Scientist: The target is LADA_0C01354g1_1 from Lachancea, or possibly one domain of it: MINEELLRELENIDRIHYKSLWLDAADDLDNKLLELFSFGKVQDASNIDINDFTHLMWRKLKRLTLLDLCCRKRTLTVEEIRTKCGLQNSIEADQLLMSIGTWVEFSIDQVSGEICILQCHEHRDVYNGEKSLKFVTVENSGRTILEDLRKWKTKLTCEL

The starting minibinder is: SKGMTPEERKRYNKRIIKEAALEKKFLLSRVRLLARSSKDRKEIKETAEEYLEAYKIFLEVVRKLS

Here is the predicted structure of the unmutated complex.
Amino acid sequence: MINEELLRELENIDRIHYKSLWLDAADDLDNKLLELFSFGKVQDASNIDINDFTHLMWRKLKRLTLLDLCCRKRTLTVEEIRTKCGLQNSIEADQLLMSIGTWVEFSIDQVSGEICILQCHEHRDVYNGEKSLKFVTVENSGRTILEDLRKWKTKLTCEL
Amino acid sequence: SKGMTPEERKRYNKRIIKEAALEKKFLLSRVRLLARSSKDRKEIKETAEEYLEAYKIFLEVVRKLS
């Protein structure tokens, strides 16, 4: 049974950051849910033994998953969004993308249909080892950025 | 750029510069976001230094292909 106050926060359309709640959580279920919504993705939800995920909680988790994806890649396809966010069709992917328009600036190439991420105004919580994660695997964002910078350097050097 | 007419080469070079500029903007926004959100000062410094190194190469590419 999900705490009513926590449920309202997990269904809050505009809330992005759950880490402060995660740090204060004492209950085991609360800790798992807040870990998921702070650092996790749709794919991680299968690791929680709870049957009471509401439609609005799933929508929030999908929006957060997409935000994370947008902050890591400059170019996305509709199929990539559909699969990574656990959606059934391209219409749902388009709707999800538009739903985060206040968080992320993007453009859609009318010919290729590719989505170009121009700027992320928001970002997910950053895990800094404050307490142990129960089930979510977090990639080190600094290491990921370094890898992408090195790839860019290599690509640029090939043009010299 | 090899085997191209001068006009094809110009268009190719412009495309390379445009793509690189888009990547530059995106990677800078990621580096800035890391600097705002991370508490790991070494991580922030390393990513900023790597970006600056890549940026210098970007300027060389723009100069060569322009």

Colleague: Every structure and binding outcome here comes from computation rather than experiment.

Scientist: Does E19K/L27M improve predicted binding over the starting sequence?

Colleague: No, predicted binding declines. In the binder's first helix, Glu19 forms a salt bridge with target Arg74. Lys19 gives that up and sits near the like charge of target Lys155. Met27 keeps the leucine's contacts with target Leu149 and Trp152 and adds Asp148, so the charge reversal seems the likelier cost.

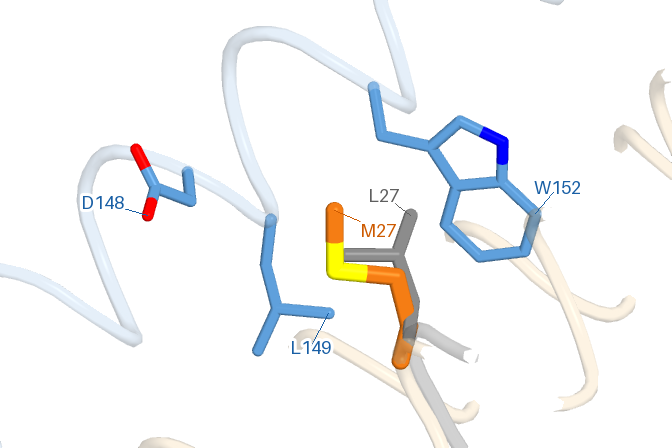
L27M beside target Asp148, Leu149 and Trp152, with the old side chain gray, the new one orange and target residues blue. Each close-up shows one of several predicted models, with close polar atoms joined by dashes; the text follows the consensus of the predictions, so the two can differ.

Scientist: After K24Y/E43Q, does modelled binding go down?

Colleague: Yes, it goes down. Binder Lys24 rests against target Trp152, which the tyrosine hardly reaches. In the binder's second helix, Gln43 stays against target Gly142 but loses the glutamate's hydrogen bond to its backbone. Either swap could be responsible.

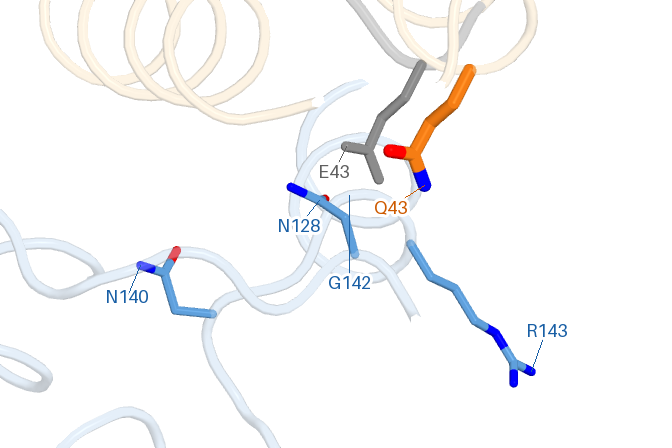
E43Q with target Asn128, Asn140, Gly142 and Arg143.

Scientist: Does K25L/F26I strengthen or weaken the predicted complex?

Colleague: It weakens it greatly. Binder position 25 makes little contact either way, but Phe26 lies against target Arg72, Lys73, Arg74 and Ile117. The smaller, branched isoleucine reaches only Cys71 and Arg74, and the binder shifts. A flat ring probably suits the long aliphatic stems of those basic residues better.

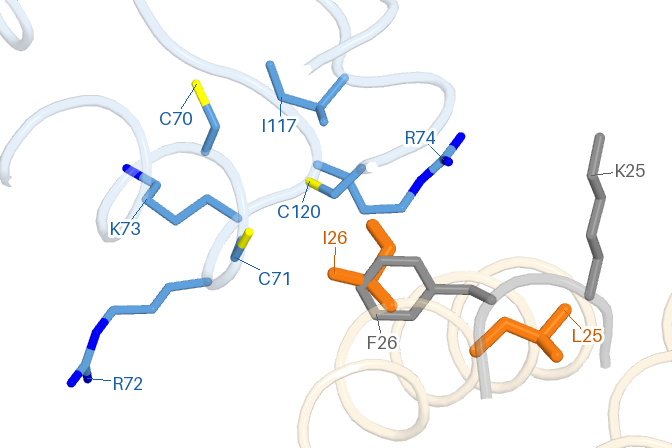
F26I and K25L with target Cys70 through Arg74, Ile117 and Cys120.

Scientist: Is R30K/L33F expected to bind less or more avidly than the parent sequence?

Colleague: More avidly, by prediction, so this variant becomes the parent sequence. Binder Phe33 keeps the leucine's contact with target His123 and extends to Val126. Lys30 retains the salt bridge to target Asp148, but loses a hydrogen bond to the Cys71 backbone and approaches positively charged Arg72. The ring's wider coverage of the target loop plausibly explains the gain.

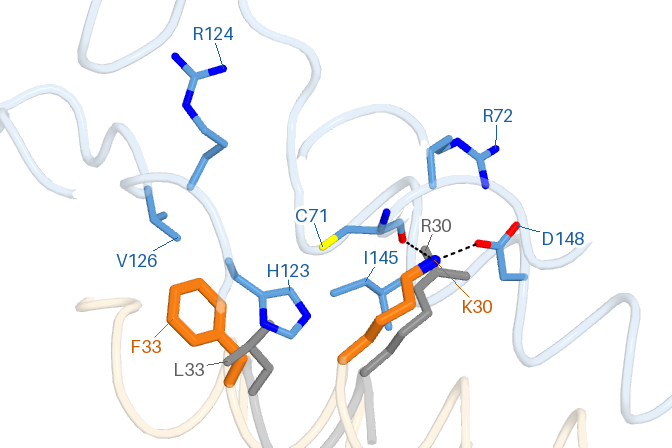
R30K and L33F with target Cys71, Arg72, His123, Val126, Ile145 and Asp148.

Scientist: Does E23K/E43I bring an improvement in computed binding?

Colleague: No, it falls sharply. Binder Glu23 pairs with target Arg74, whereas lysine puts a positive charge against that arginine. Ile43 still meets target Gly142 but cannot hydrogen-bond to it. The broken salt bridge is a natural suspect, though the swaps are not separated.

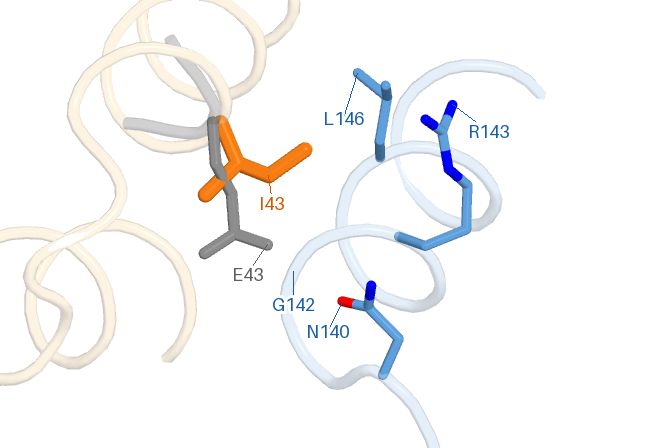
E43I with target Asn140, Gly142, Arg143 and Leu146.

Scientist: Does predicted binding drop with L27Y/F33Q?

Colleague: Yes, a long way. Binder Gln33 gains a hydrogen bond to the backbone of target Cys120 but gives up Val126. Tyr27 keeps the leucine's partners and adds target Asp148, while nearby binder Glu23 loses its bridge to Arg74. The new polar contact apparently cannot offset these losses.

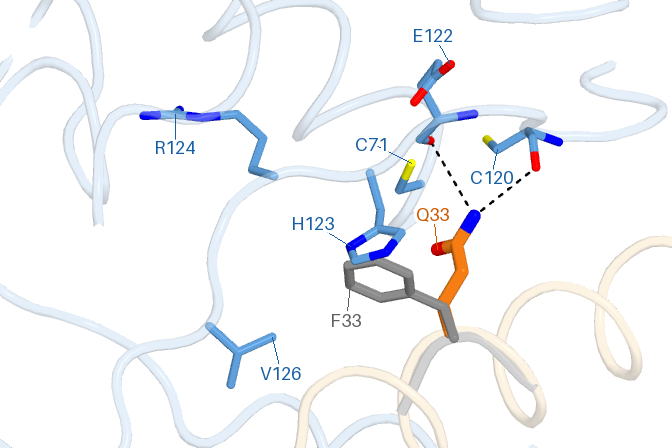
F33Q with target Cys120, His123, Arg124 and Val126.

Scientist: Is the modelled complex stronger or weaker with S37T/K64I?

Colleague: Weaker. Binder Ser37 touches target Val126 and makes a backbone hydrogen bond to Asn128; threonine loses the bond and most of the contact. Lys64, late in the second helix, hydrogen-bonds to the backbone of target Glu159 and Leu160, which isoleucine's side chain cannot do. Both ends of the interface lose polar anchors.

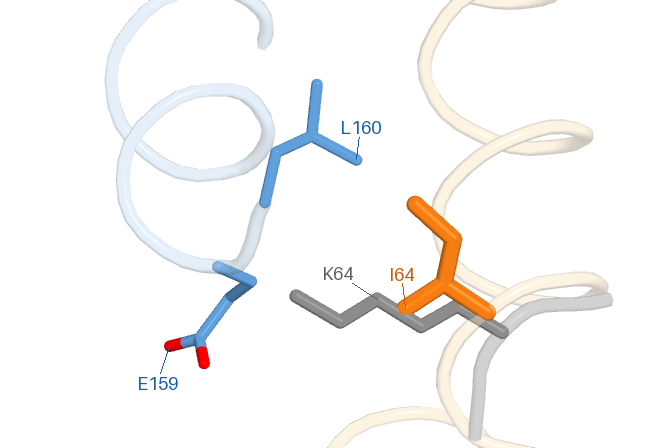
K64I with target Glu159 and Leu160.

Scientist: Would L34M/F58V bind less or more avidly?

Colleague: Less avidly, the predictions say. Binder Met34 keeps target Ile145 but loses the leucine's contact with Gly142. Val58 still meets target Trp152 and Leu156, though it presumably covers less of these hydrophobic side chains than phenylalanine does.

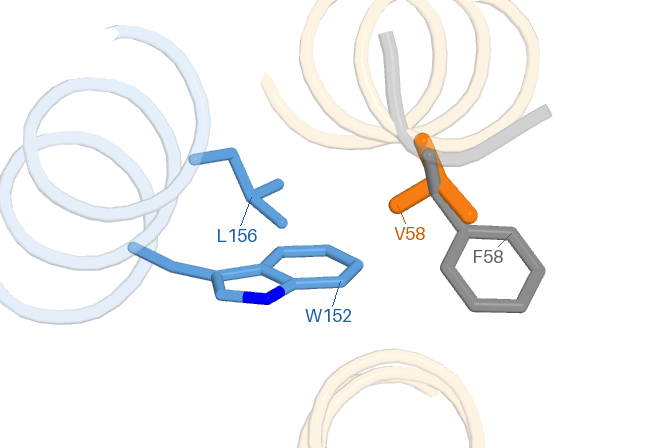
F58V with target Trp152 and Leu156.

Scientist: Is binding predicted to improve with E23G/K30D?

Colleague: No, the prediction is far poorer. Binder Gly23 has no side chain to pair with target Arg74 or lean on Trp152, and glycine tends to destabilize helices. Asp30 keeps target Ile145 but cannot form a salt bridge with Asp148, which shares its charge.

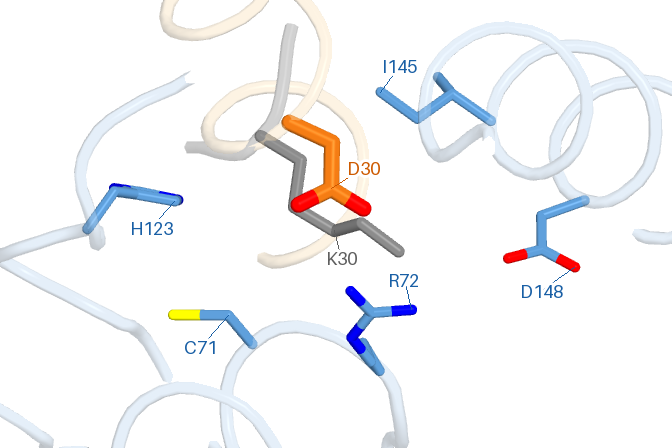
K30D with target Cys71, Arg72, Ile145 and Asp148.

Scientist: After K30R/E43L, does computed binding fall?

Colleague: No, it rises, and both swaps enter the parent sequence. The restored binder Arg30 keeps target Asp148 and Ile145 without the lysine's close approach to Arg72. Leu43 gives up the hydrogen bond to target Gly142 but stays against it, so that bond seems dispensable. Leucine suits a helix and a backbone-exposing glycine neighbour, although neither swap can take sole credit.

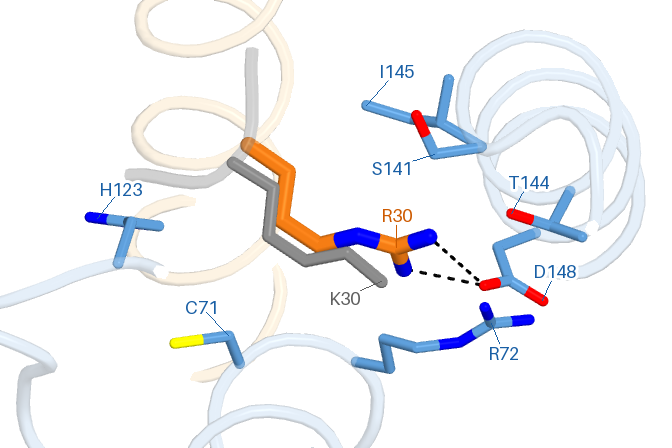
K30R with target Cys71, Arg72, Ile145 and Asp148.

Scientist: Does K2S/T47I strengthen or weaken the predicted interaction?

Colleague: It weakens it substantially. Binder position 2 has no lasting target contact with either residue. Ile47 keeps the threonine's contacts with target Ile145 and Leu146 and adds Gly142, yet binder Ser37 and Lys39 lose their backbone hydrogen bonds to target Asn128. Extra bulk may nudge that region away, but the local contacts alone don't explain the drop.

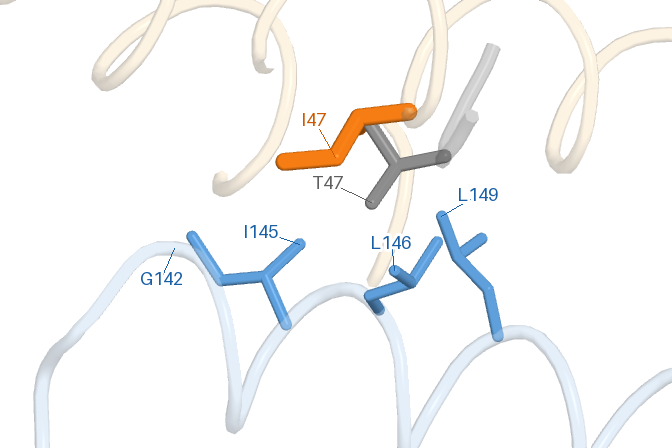
T47I with target Gly142, Ile145, Leu146 and Leu149.

Scientist: Is E23R/F26H modelled as a less or more avid binder?

Colleague: Much less avid in the model. Binder Arg23 and His26 hydrogen-bond to the backbone of target Arg72 and Ile117, respectively. However, the salt bridge to Arg74 disappears, along with the phenylalanine's contacts from Arg72 through Arg74. Those seem to be worth more than the new bonds.

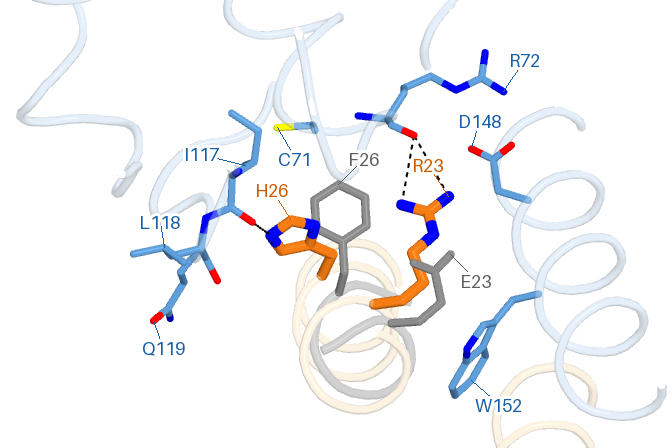
F26H and E23R with target Arg72, Ile117, Asp148 and Trp152.

Scientist: Does E23Y/L34I improve on the parent sequence?

Colleague: No, predicted binding declines steeply. Binder Tyr23 touches target Arg74 and Trp152 but lacks the charge for a salt bridge. Ile34, branching closer to the backbone than leucine, only grazes target Gly142 and Ile145. Proximity to Arg74 seems a poor substitute for charge pairing.

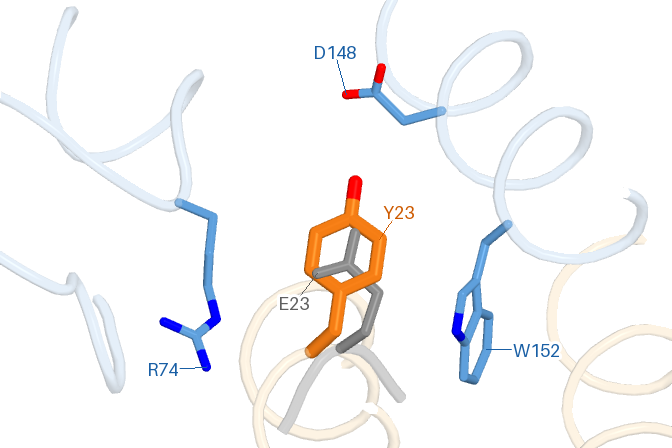
E23Y with target Arg74, Asp148 and Trp152.

Scientist: With L34Y/L65K, does expected binding go down?

Colleague: No, it is predicted to go up, making this variant the parent sequence. Binder Tyr34 covers target Gly142 and Ile145 and extends to Ser141. Lys65 forms a salt bridge with target Glu159, which the leucine scarcely reached, and binder Tyr12 now hydrogen-bonds to the same glutamate. Wider coverage and charge pairing may both help.

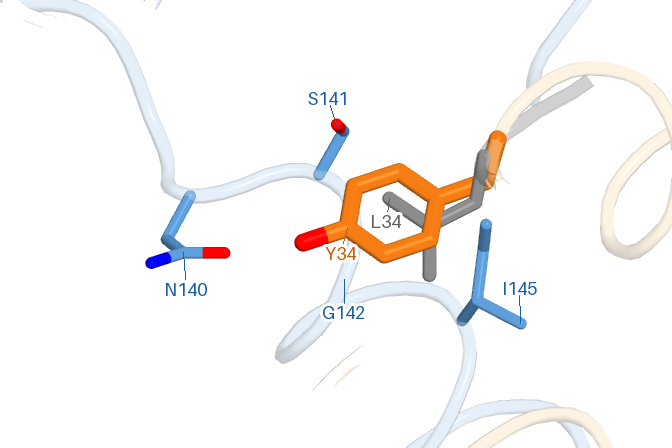
L34Y with target Asn140, Ser141, Gly142 and Ile145.

Scientist: Does A20L/R30K make the computed complex stronger or weaker?

Colleague: Weaker. Binder Leu20 meets target Trp152 and Leu156 more fully than alanine does. Lys30 keeps the Asp148 bridge but trades target Arg72 for Cys71 and Cys120, while binder Leu22 loses target Arg74 and Phe26 loses Arg72. Lysine at 30 also features in an earlier gain, so its effect may depend on context, or Leu20 may crowd the fit.

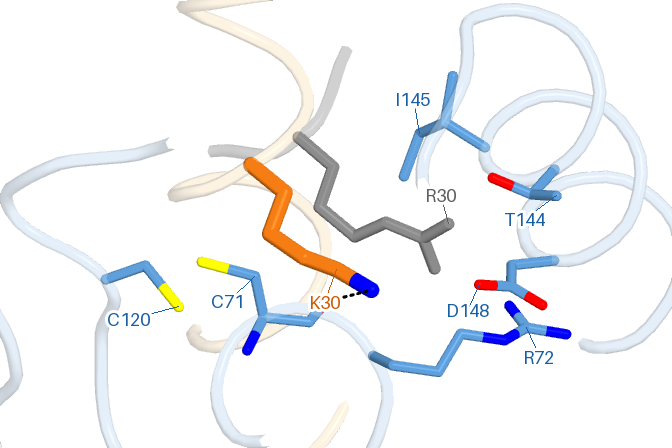
R30K with target Cys71, Arg72, Cys120, Ile145 and Asp148.

Scientist: Should E50P/F58M bind less or more avidly than the parent sequence?

Colleague: Far less avidly, as modelled. Binder Glu50 forms salt bridges with target Arg150 and Lys153 and touches Leu146 and Leu149. Proline keeps only a contact with Lys153 and probably distorts the second helix. Met58 holds target Leu156 but loses the phenylalanine's contact with Trp152.

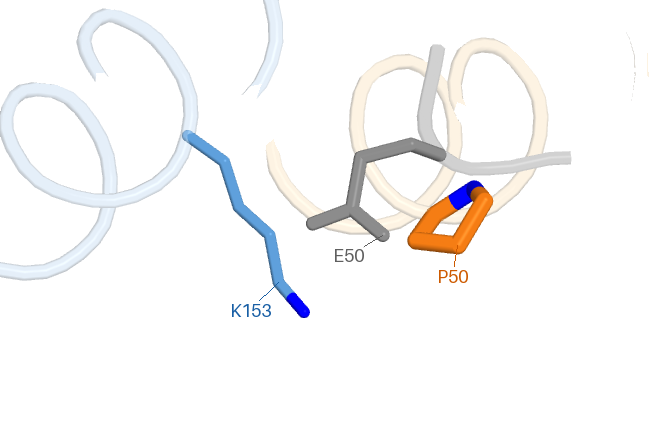
E50P beside target Lys153, with the old binder laid onto the new pose.

Scientist: Does K24F/F26Q improve the binding prediction?

Colleague: No, it worsens greatly. Binder Phe24 meets target Trp152, as the lysine does. Gln26 hydrogen-bonds to the backbone of target Cys70 and Lys73 but loses most of the ring's packing, and binder Glu23 parts from Arg74. Again, hydrogen bonds seem unable to replace a large aromatic face.

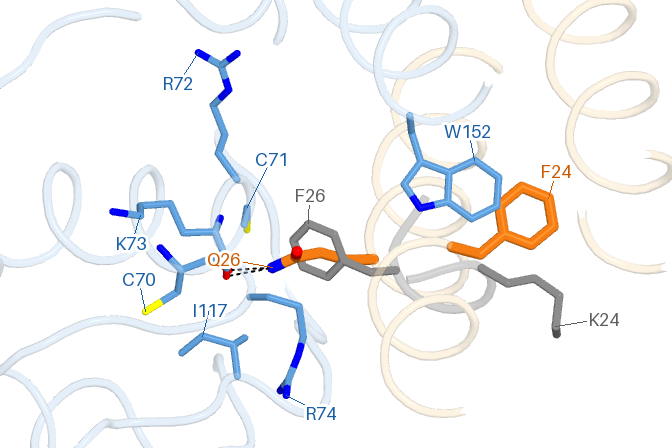
F26Q and K24F with target Cys70 through Arg74, Ile117 and Trp152.

Scientist: After F26Y/K39G, does modelled binding decrease?

Colleague: No, it stays about level, and the parent sequence is retained. Binder Tyr26 keeps a ring against target Cys71, Arg74 and Ile117 and adds hydrogen bonds to the backbone from Cys70 through Lys73. Gly39, in the binder's loop, largely loses the lysine's hold on target Asn128. Both swaps may be neutral, or a gain may cancel a loss.

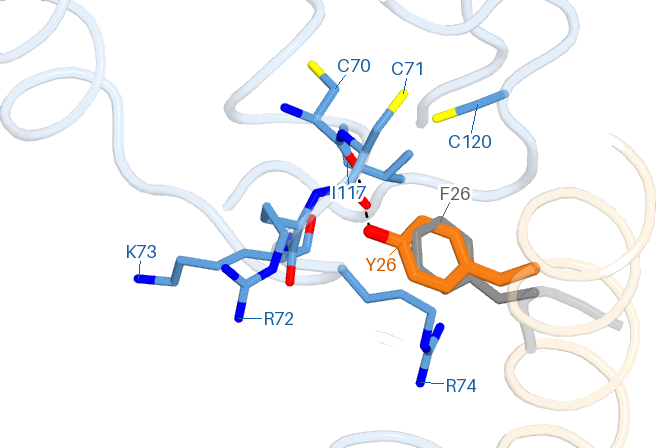
F26Y with target Cys70 through Arg74, Ile117 and Cys120.

Scientist: Which design comes out best overall?

Colleague: The one carrying L33F/L34Y/E43L/L65K, with Arg30 back in place. It is predicted to bind far better than the start, through a confidently modelled interface: SKGMTPEERKRYNKRIIKEAALEKKFLLSRVRFYARSSKDRKLIKETAEEYLEAYKIFLEVVRKKS

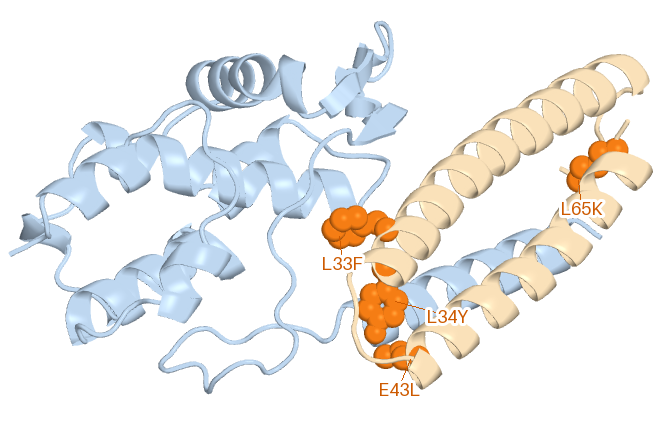
The final complex, with the target pale blue, the binder pale orange and side chains that differ from the start as orange spheres.

Scientist: What does this target want from a binder?

Colleague: The predictions favor matched charges around a hydrophobic centre. Binder Glu19 and Glu23 pair with target Arg74, and Glu50 with Arg150 and Lys153. A positive residue at 30, arginine in the best design, meets target Asp148, and Lys65 meets Glu159. Between them, binder Leu27 and Phe58 cover the target's Leu149, Trp152 and Leu156.

They also favor large aromatic rings on the first helix: phenylalanine or perhaps tyrosine at 26 against the target's Cys71 to Arg74 stretch, Phe33 against His123 and Val126, and Tyr34 over Ser141, Gly142 and Ile145. Leucine fits at binder position 43, and Ser37 and Thr47 look best left small.

The predictions disfavor removing or reversing the paired charges, trading rings for smaller or polar side chains, and putting proline or glycine into the contacting helices. Because the swaps come in pairs, each single-position preference remains an inference.